# Reading a nanobody interface with cytochrome b561

The target is cytochrome b561 from Pseudomonadaceae, and the sequence used here may be just one domain of it.

Target sequence: MIRFHGQAATHNAGLLIGRLCRHFHHKGSIETMEDGAQVRFDFGQCRMRAVAEHLLLDCQVADEPAGQRMRFVLEDHLLRFARHETLQLEWQAAPLEDDA

The binder is a 123-residue nanobody, numbered sequentially along its chain rather than by an antibody scheme.

Starting nanobody: QVQLVETGGGLVQAGGSLRLSCAASGSLSDLSVMGWFRQAPGKEREFVATIFLVTGSPYYADSVKGRFTISRDNGKNMVYLQMHSLKPEDTAIYYCAAGDTVYVDRESEYDYWGQGTQVTVSS

Computed backbone of the complex, before any changes:
């Protein structure tokens, strides 16, 4: 089990989360929350939050290949939906103790 | 509507190199990936490599990592598969495919397919 975080500075985090949820609705499970949404795919899950001027991503996957797939999928789709805005998505590894 | 045409197949000796090209006609703006599958005689079609169309990030099957490179021309509807260190087991019909999916190694998730190009690797 591998957990990692992503973030991007954006004024439009809520809009991007909405576009992602609408697009992924037929590809995985979506749960909306007060501060964002969570998407679950067969290879892992990602919680998305709009906080201040940032989009925050909290991802959990079974192994490193699934982690690479999750990052590539999220990067590609976020840049696709934010084409009028330049996003710089940065990733950072995280410990697993938050699952307890 | 998208149409895909593969070129570049042929006969090559083991250890050799070959470059496949896929030309797409039509708009790719509603698609997330474009890539390659292959089918050897008597076997099911298997995933080879794909490229994410917005970011250019490549994704490879384990059997071809380090030997094959997928790439896309900047601003063009062309995808390439550069194959190096070819082995007889790489012999197959190679198909270009495109789709809008997160499950990039599943052939059922690709909506558009080319007719295929034969690659034969002799020992």
């Amino acid at each position: 089990m591998i957990r990692f975080h992503g973030q991007a500075a954006t004024h439009n985090a809520g809009l991007l989360i909405g576009r992602l949820c609408r697009h992924f609705h037929h590809k995985g499970s979506i749960e909306t929350m007060e501060d964002g949404a969570q998407v679950r795919f067969d290879f892992g899950q990602c919680r998305m939050r709009a906080v201040a001027e940032h989009l925050l991503l909290d991802c959990q996957v079974a192994d490193e290949p699934a982690g690479q797939r999750m990052r590539f999928v999220l990067e590609d789709h976020l840049l696709r939906f934010a084409r009028h805005e330049t996003l710089q998505l940065e990733w950072q590894a995280a410990p697993l103790e938050d699952d307890a | 509507q998208v149409q895909l045409v593969e070129t570049g197949g042929g006969l090559v000796q083991a250890g050799g190199s070959l470059r496949l090209s896929c030309a797409a006609s039509g708009s790719l703006s509603d698609l997330s990936v474009m890539g390659w599958f292959r089918q050897a005689p008597g076997k099911e079609r298997e995933f080879v490599a794909t490229i994410f169309l917005v970011t250019g990030s490549p994704y490879y099957a384990d059997s071809v990592k380090g030997r094959f490179t997928i790439s896309r021309d900047n601003g063009k509807n062309m995808v390439y598969l550069q194959m190096h260190s070819l082995k007889p087991e790489d012999t197959a019909i190679y198909y270009c495919a495109a789709g809008d999916t997160v499950y990039v190694d599943r052939e059922s998730e690709y909506d558009y397919w080319g007719q295929g190009t034969q690659v034969t690797v002799s020992s």

The site on the target is largely helical. It includes the aromatics F24 and F72, the aliphatics V73 and L79, the basic R69 and R80, and the acidic E75 and D76. A strand contributes F41, and loops add K27, D42 and F43. The nanobody meets this surface mainly through its CDR2 and CDR3 loops.

All structures and outcomes here come from computation, not measurement. Each candidate makes one or two swaps in the baseline, the best design so far, and is compared with it.

## 1. What happens with D30I and Y103W?

Together, D30I and Y103W score far below the baseline. The binder's D30, in CDR1, only grazes the target's R80. Y103, in CDR3, hydrogen-bonds to the target backbone at K27 and D42 and rests against D42 and F43. The candidate has no reliable pose, so its new contacts are unknown and neither swap can be singled out.

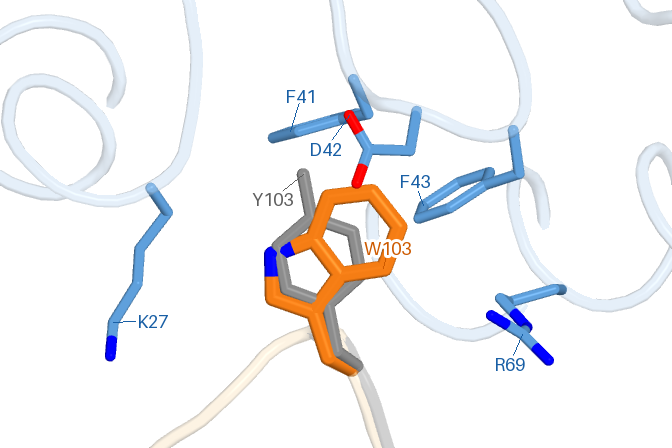
Y103W is laid onto the earlier design's pose near K27, D42 and F43, with the old side chain gray, the new one orange and target residues blue. Only one of the repeated predictions is pictured each time, with dashes for its possible hydrogen bonds; the text goes by what most predictions agree on, which may be fewer bonds.

## 2. How do D30H and T55D fare?

The D30H and T55D pair is predicted to weaken binding. While the binder's D30 is peripheral, T55 in CDR2 lies against the target's E75 and D76 and hydrogen-bonds to D76. The model cannot place this candidate confidently. An aspartate beside those acids would plausibly be repelled, although D30H may contribute too.

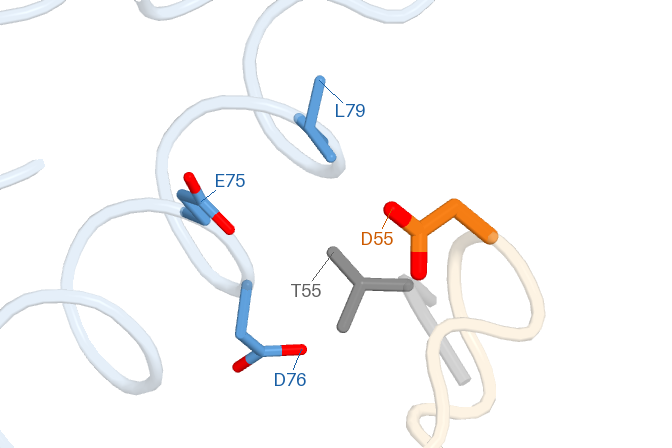
T55D is shown with the target's E75, D76 and L79.

## 3. What do S32N and Y103D do?

S32N with Y103D is predicted to destabilize the complex severely. The binder's S32, in CDR1, only brushes the target's D76, H77 and R80, and no dependable pose emerges after the swaps. Aspartate at 103 removes the ring that lies on the target's F43 and brings a negative charge toward D42. That is a likely cost, but it is not separated from S32N.

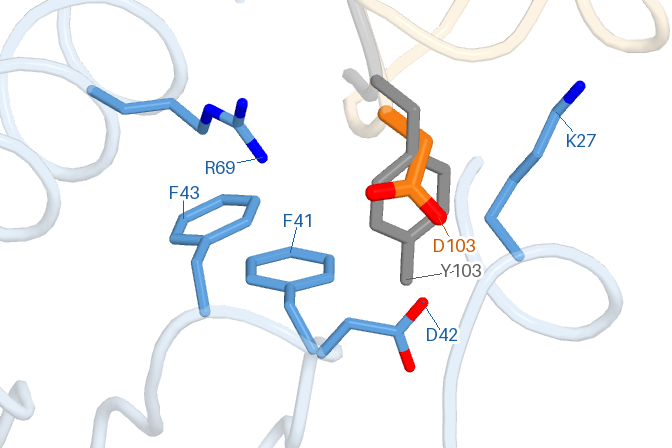
Y103D is shown with the target's K27, F41, D42, F43 and R69.

## 4. What follows from R106S?

R106S is expected to hurt binding. The binder's R106, in CDR3, forms a salt bridge with the target's D42, which a short, neutral serine cannot reproduce. The candidate's pose is uncertain, but this lone swap suggests that the charge pair is useful.

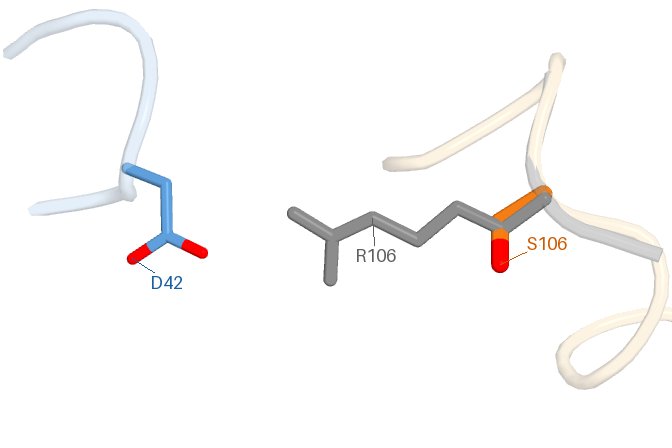
R106S is shown with the target's D42.

## 5. What if L53T accompanies R106S?

L53T plus R106S scores below the baseline, again without a trustworthy pose. The binder's L53, in CDR2, makes only glancing contact with the target's D76. Since R106S is unfavorable alone, losing the bridge to D42 could account for the result, and little can be said about threonine at 53.

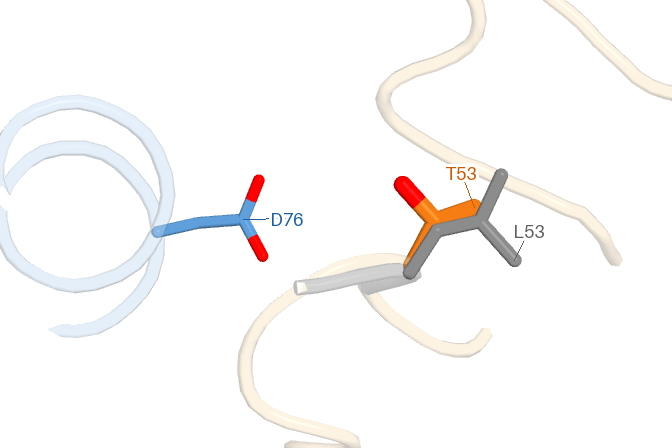
L53T is shown with the target's D76.

## 6. How does D105T compare?

D105T is predicted to weaken binding. In the baseline, CDR3's D105 forms a salt bridge with the target's R69. Threonine removes the charge, and the model settles on no clear pose. An acid probably suits this position beside the arginine, though it could also be shaping the loop.

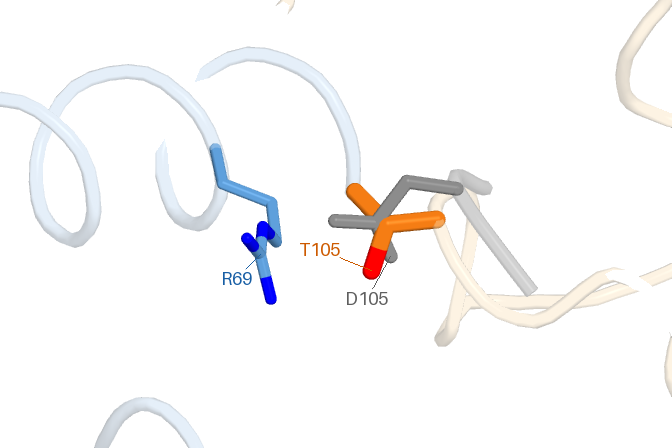
D105T is shown with the target's R69.

## 7. What is the effect of L31E?

L31E scores far below the baseline. The binder's L31, in CDR1, hardly reaches the target's R80, and the glutamate version has no reliable pose, so the contacts do not explain the drop. Perhaps a hydrophobic side chain here supports the nanobody's own loops in a way that a charged one cannot.

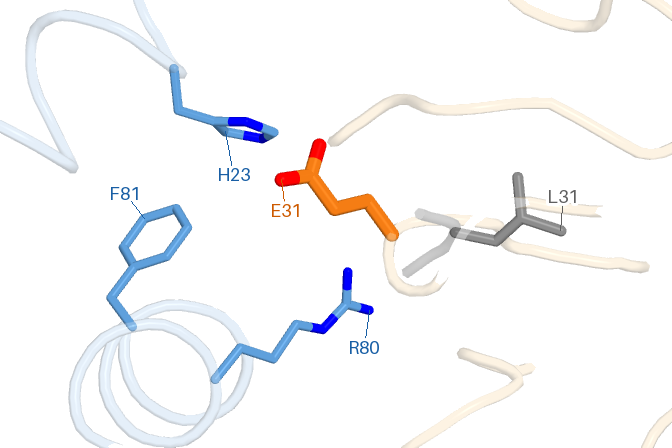
L31E is shown with the target's H23, R80 and F81.

## 8. Where does P58T lead?

P58T is expected to hurt binding. The binder's P58, in CDR2, just skims the target's F72, and the candidate cannot be positioned with confidence. With so little direct contact at stake, one possible cause is that threonine loosens a backbone that proline holds in shape.

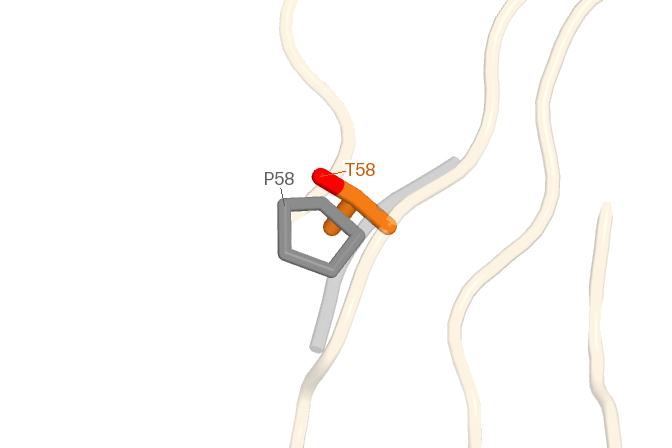
P58T is shown, with no target residue close enough to be drawn.

## 9. What comes of T101P and V102A?

A large predicted weakening of binding follows T101P and V102A. In CDR3, T101 only grazes the target's K27, but V102 nestles among F24, F41, F43 and V73. No firm pose results. Alanine would underfill that hydrophobic pocket and proline could distort the loop, so either swap might be responsible.

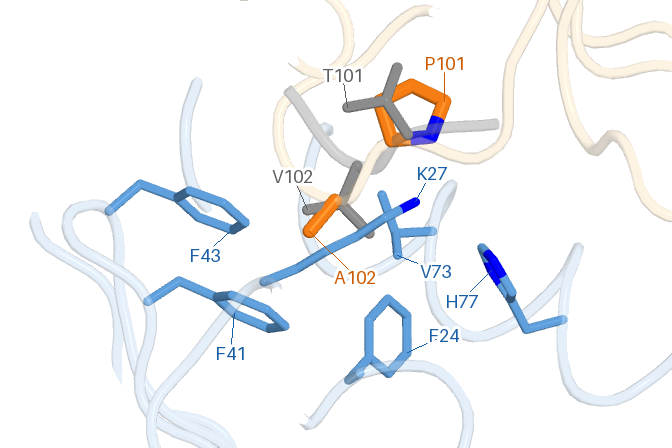
V102A and T101P are shown with the target's F24, K27, F41, F43, V73 and H77.

## 10. What does Y59V do?

Y59V scores far above the baseline and is carried forward. The binder's Y59, in CDR2, hydrogen-bonds to the target's R69, whereas valine only brushes R69 and F72. The salt bridge from the binder's D105 to R69 also disappears, so that pairing is not essential in every pose.

These losses do not explain the gain. A smaller side chain may let the nanobody settle more comfortably around R69 and F72.

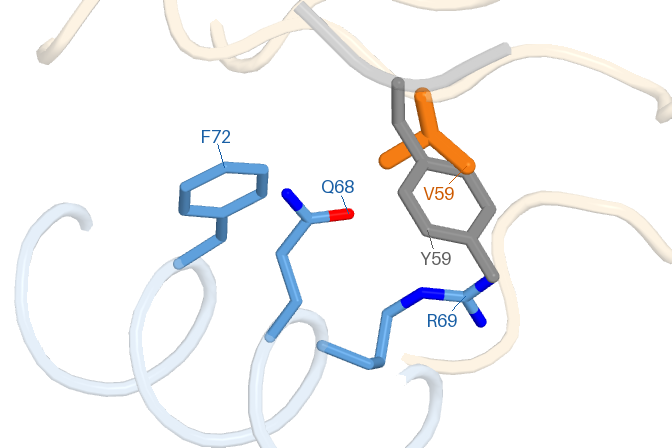
Y59V is shown with the target's Q68, R69 and F72.

## 11. How does F52I fare?

F52I is predicted to destabilize the complex sharply relative to the Y59V baseline. The binder's F52, in CDR2, lies against the target's F72, V73 and D76, and the isoleucine version lacks a dependable pose. Both side chains are hydrophobic, which suggests that this helical face needs the breadth and flatness of the ring.

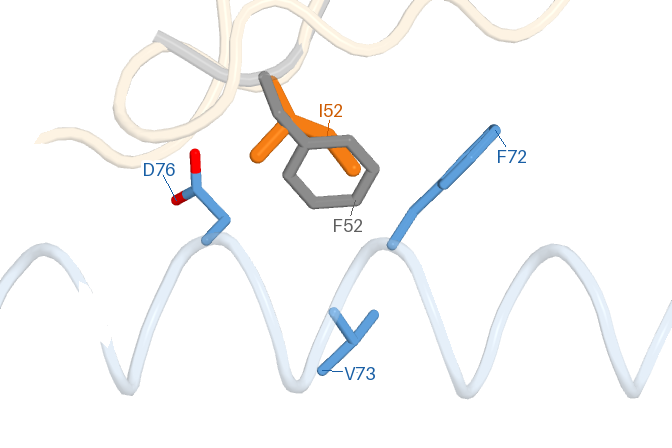
F52I is laid onto the earlier design's pose beside the target's F72, V73 and D76.

## 12. What happens with D30S and R106G?

D30S with R106G scores below the baseline. Serine at binder position 30 grazes the target's R80 just as aspartate does. Glycine at 106 gives up the salt bridge to D42 and makes no lasting contact with the target. That loss is the likelier cause, in keeping with R106S, though D30S is not tested alone.

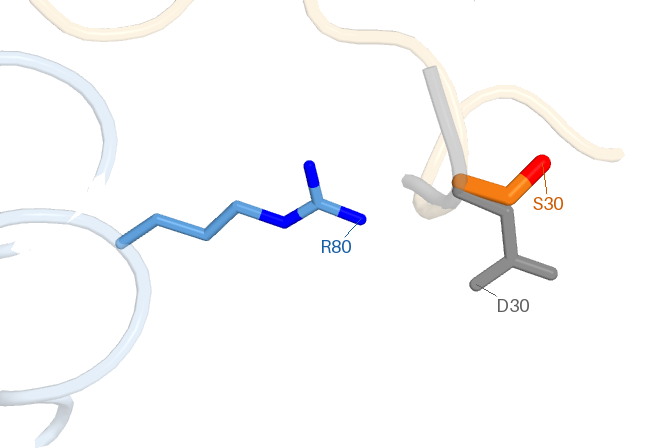
D30S is shown with the target's R80.

## 13. How do S57A and R106H compare?

S57A and R106H together are expected to hurt binding badly. In the baseline, CDR2's S57 rests on the target's F72 and R106 pairs with D42. The candidate's placement is uncertain. Histidine is shorter than arginine and mostly neutral, so it is probably a poor partner for D42, but S57A may add to the cost.

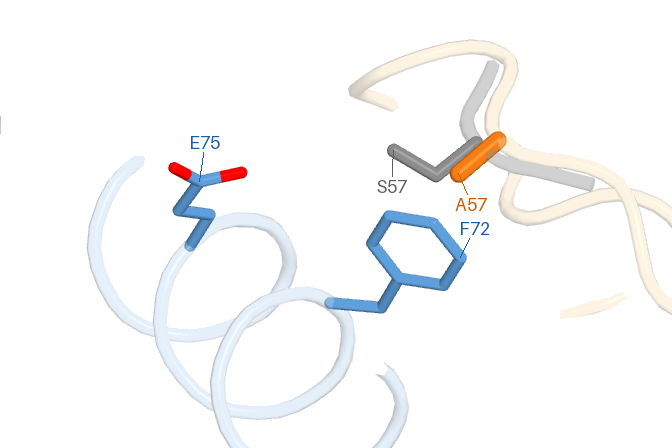
S57A is shown with the target's F72 and E75.

## 14. What follows from S57G and P58S?

S57G plus P58S scores far below the baseline. Glycine at binder position 57 keeps only slight contact with the target's F72, and position 58 stays marginal. Elsewhere, the binder's V54 comes away from R80, while its D100 gains a hydrogen bond to H23. Adding glycine and removing proline may make CDR2 too flexible, which would agree with P58T.

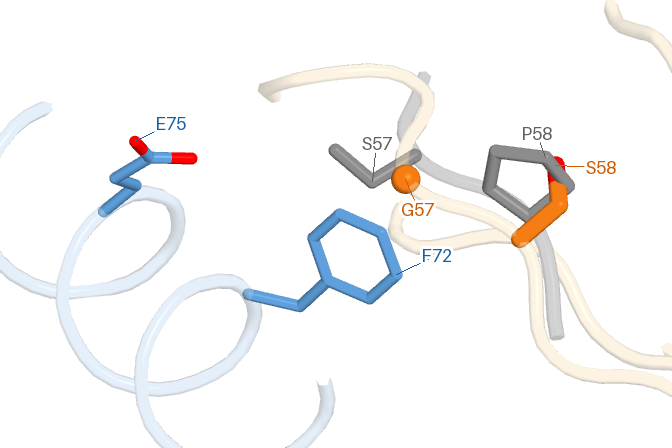
S57G and P58S are shown with the target's F72 and E75.

## 15. What do T101V and V104W do?

T101V with V104W is predicted to strengthen binding, and this candidate becomes the baseline. In CDR3, V101 lightly touches the target's V73 and H77 as well as K27. W104 keeps the valine's contact with R69 and extends to F72.

The surrounding interface shifts too. The binder's D100 gains hydrogen bonds to the target's H23 and H77 but sits near the like-charged D76. The binder's F52 loses contact with V73, and V54 loses its packing and backbone hydrogen bond with D76. Wider coverage by the tryptophan may outweigh these costs, though the two swaps share the credit.

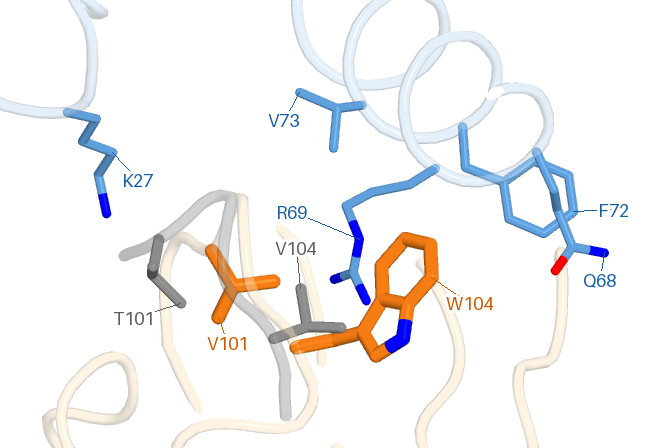
V104W and T101V are shown with the target's K27, Q68, R69, F72 and V73.

## 16. What comes of L31F and Y103W?

L31F and Y103W are predicted to stabilize the complex, and both are kept. The binder's F31, like the leucine, hardly reaches the target's R80. In this baseline, Y103 lies on D42 and F43 and hydrogen-bonds to the D42 backbone. W103 also hydrogen-bonds to D42 and spreads its packing to K27, F41 and R69, while the binder's F52 regains V73.

The larger ring plausibly covers this patch better, although it is not tested alone. Y103W also appears in candidate 1, so the loss there may reflect D30I or the different baseline.

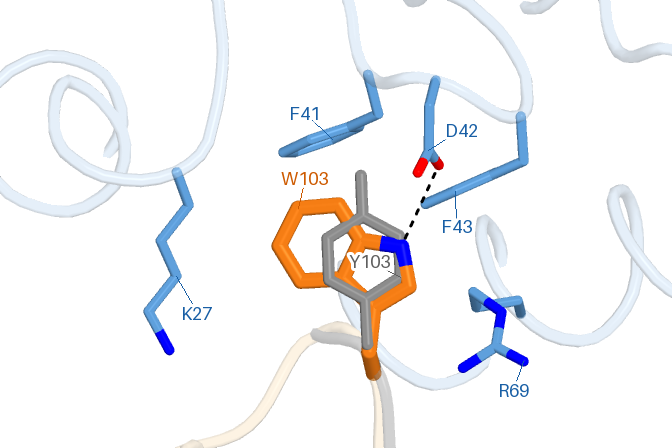
Y103W is shown with the target's K27, F41, D42, F43 and R69.

## 17. How do V54Q and V102I fare?

V54Q with V102I scores far below the baseline. In CDR2, Q54 still lies on the target's L79 and R80. In CDR3, I102 retains the valine's contacts with F24, K27, F41, F43 and V73, and its backbone hydrogen bond to R69. Unchanged contacts cannot explain the drop. Isoleucine might crowd the pocket, or polar glutamine might suit L79 poorly.

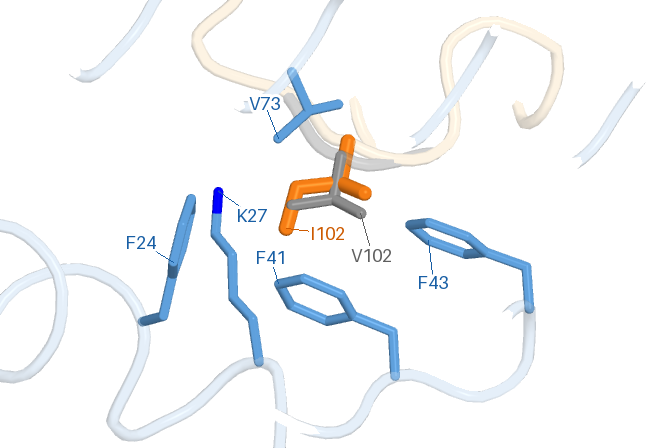
V102I is shown with the target's F24, K27, F41, F43 and V73.

## 18. What happens with F31L and S57R?

F31L with S57R scores about level with the baseline, which stays in place. Leucine at binder position 31 remains marginal to the target's R80. R57 keeps the contact with F72 and adds packing and a salt bridge with E75, while the binder's F52 loses V73. The new bridge may be too exposed to matter much, or the changes may offset each other.

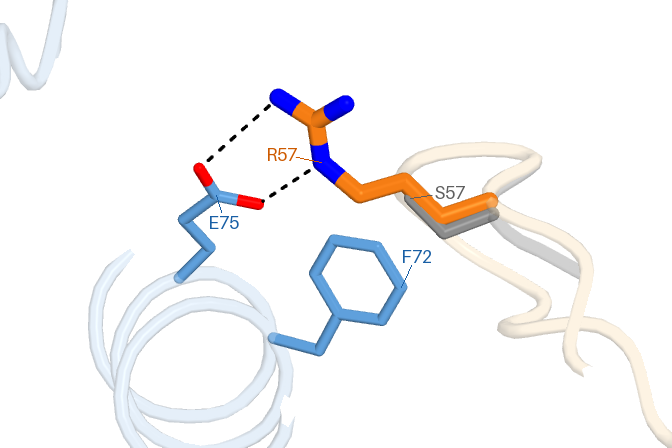
S57R is shown with the target's F72 and E75.

## The resulting design

Candidate 16 is the best overall, carrying L31F, Y59V, T101V, Y103W and V104W. It scores far above the starting nanobody, and its interface is predicted with confidence. In this model, the binder's V59 rests on the target's F72 and the salt bridge from D105 to R69 is present again.

Final nanobody: QVQLVETGGGLVQAGGSLRLSCAASGSLSDFSVMGWFRQAPGKEREFVATIFLVTGSPVYADSVKGRFTISRDNGKNMVYLQMHSLKPEDTAIYYCAAGDVVWWDRESEYDYWGQGTQVTVSS

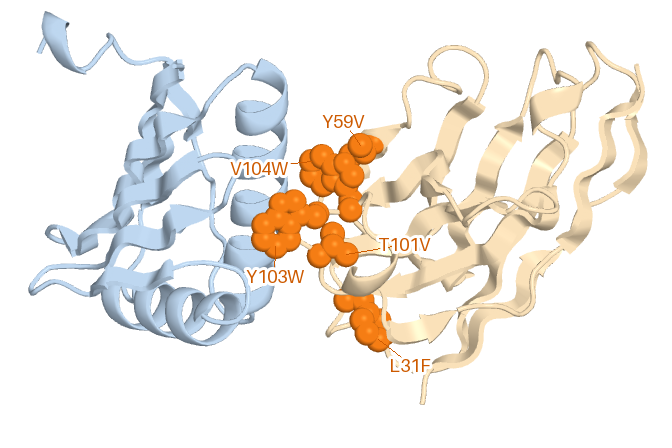
The whole final complex is shown with the target pale blue, the binder pale orange and the side chains that differ from the start as orange spheres.

## What this target wants from a binder

The predictions favor a hydrophobic core built from CDR3 and CDR2. Valine at binder position 102 occupies the pocket formed by the target's F24, F41, F43 and V73. Tryptophans at 103 and 104 cover the surface from F43 across R69 to F72, though each arrives with a second swap. In CDR2, the preference is for an aromatic ring at 52 and a compact valine at 59, both against F72, with V54 covering L79.

Around that core, the models favor complementary charges. The binder's R106 pairs with the target's D42, and D105 with R69, and replacing either alone is predicted to weaken binding. D100 with R80 and E109 with K27 complete the rim, but neither is tested by a swap.

The predictions argue against an acid at binder position 31 and against replacing P58. More tentatively, since the evidence comes from paired swaps, they disfavor acids at 55 and 103 beside the target's own acids, and either shrinking or enlarging V102. Here a side chain's fit appears to matter more than simply adding a hydrogen bond or salt bridge.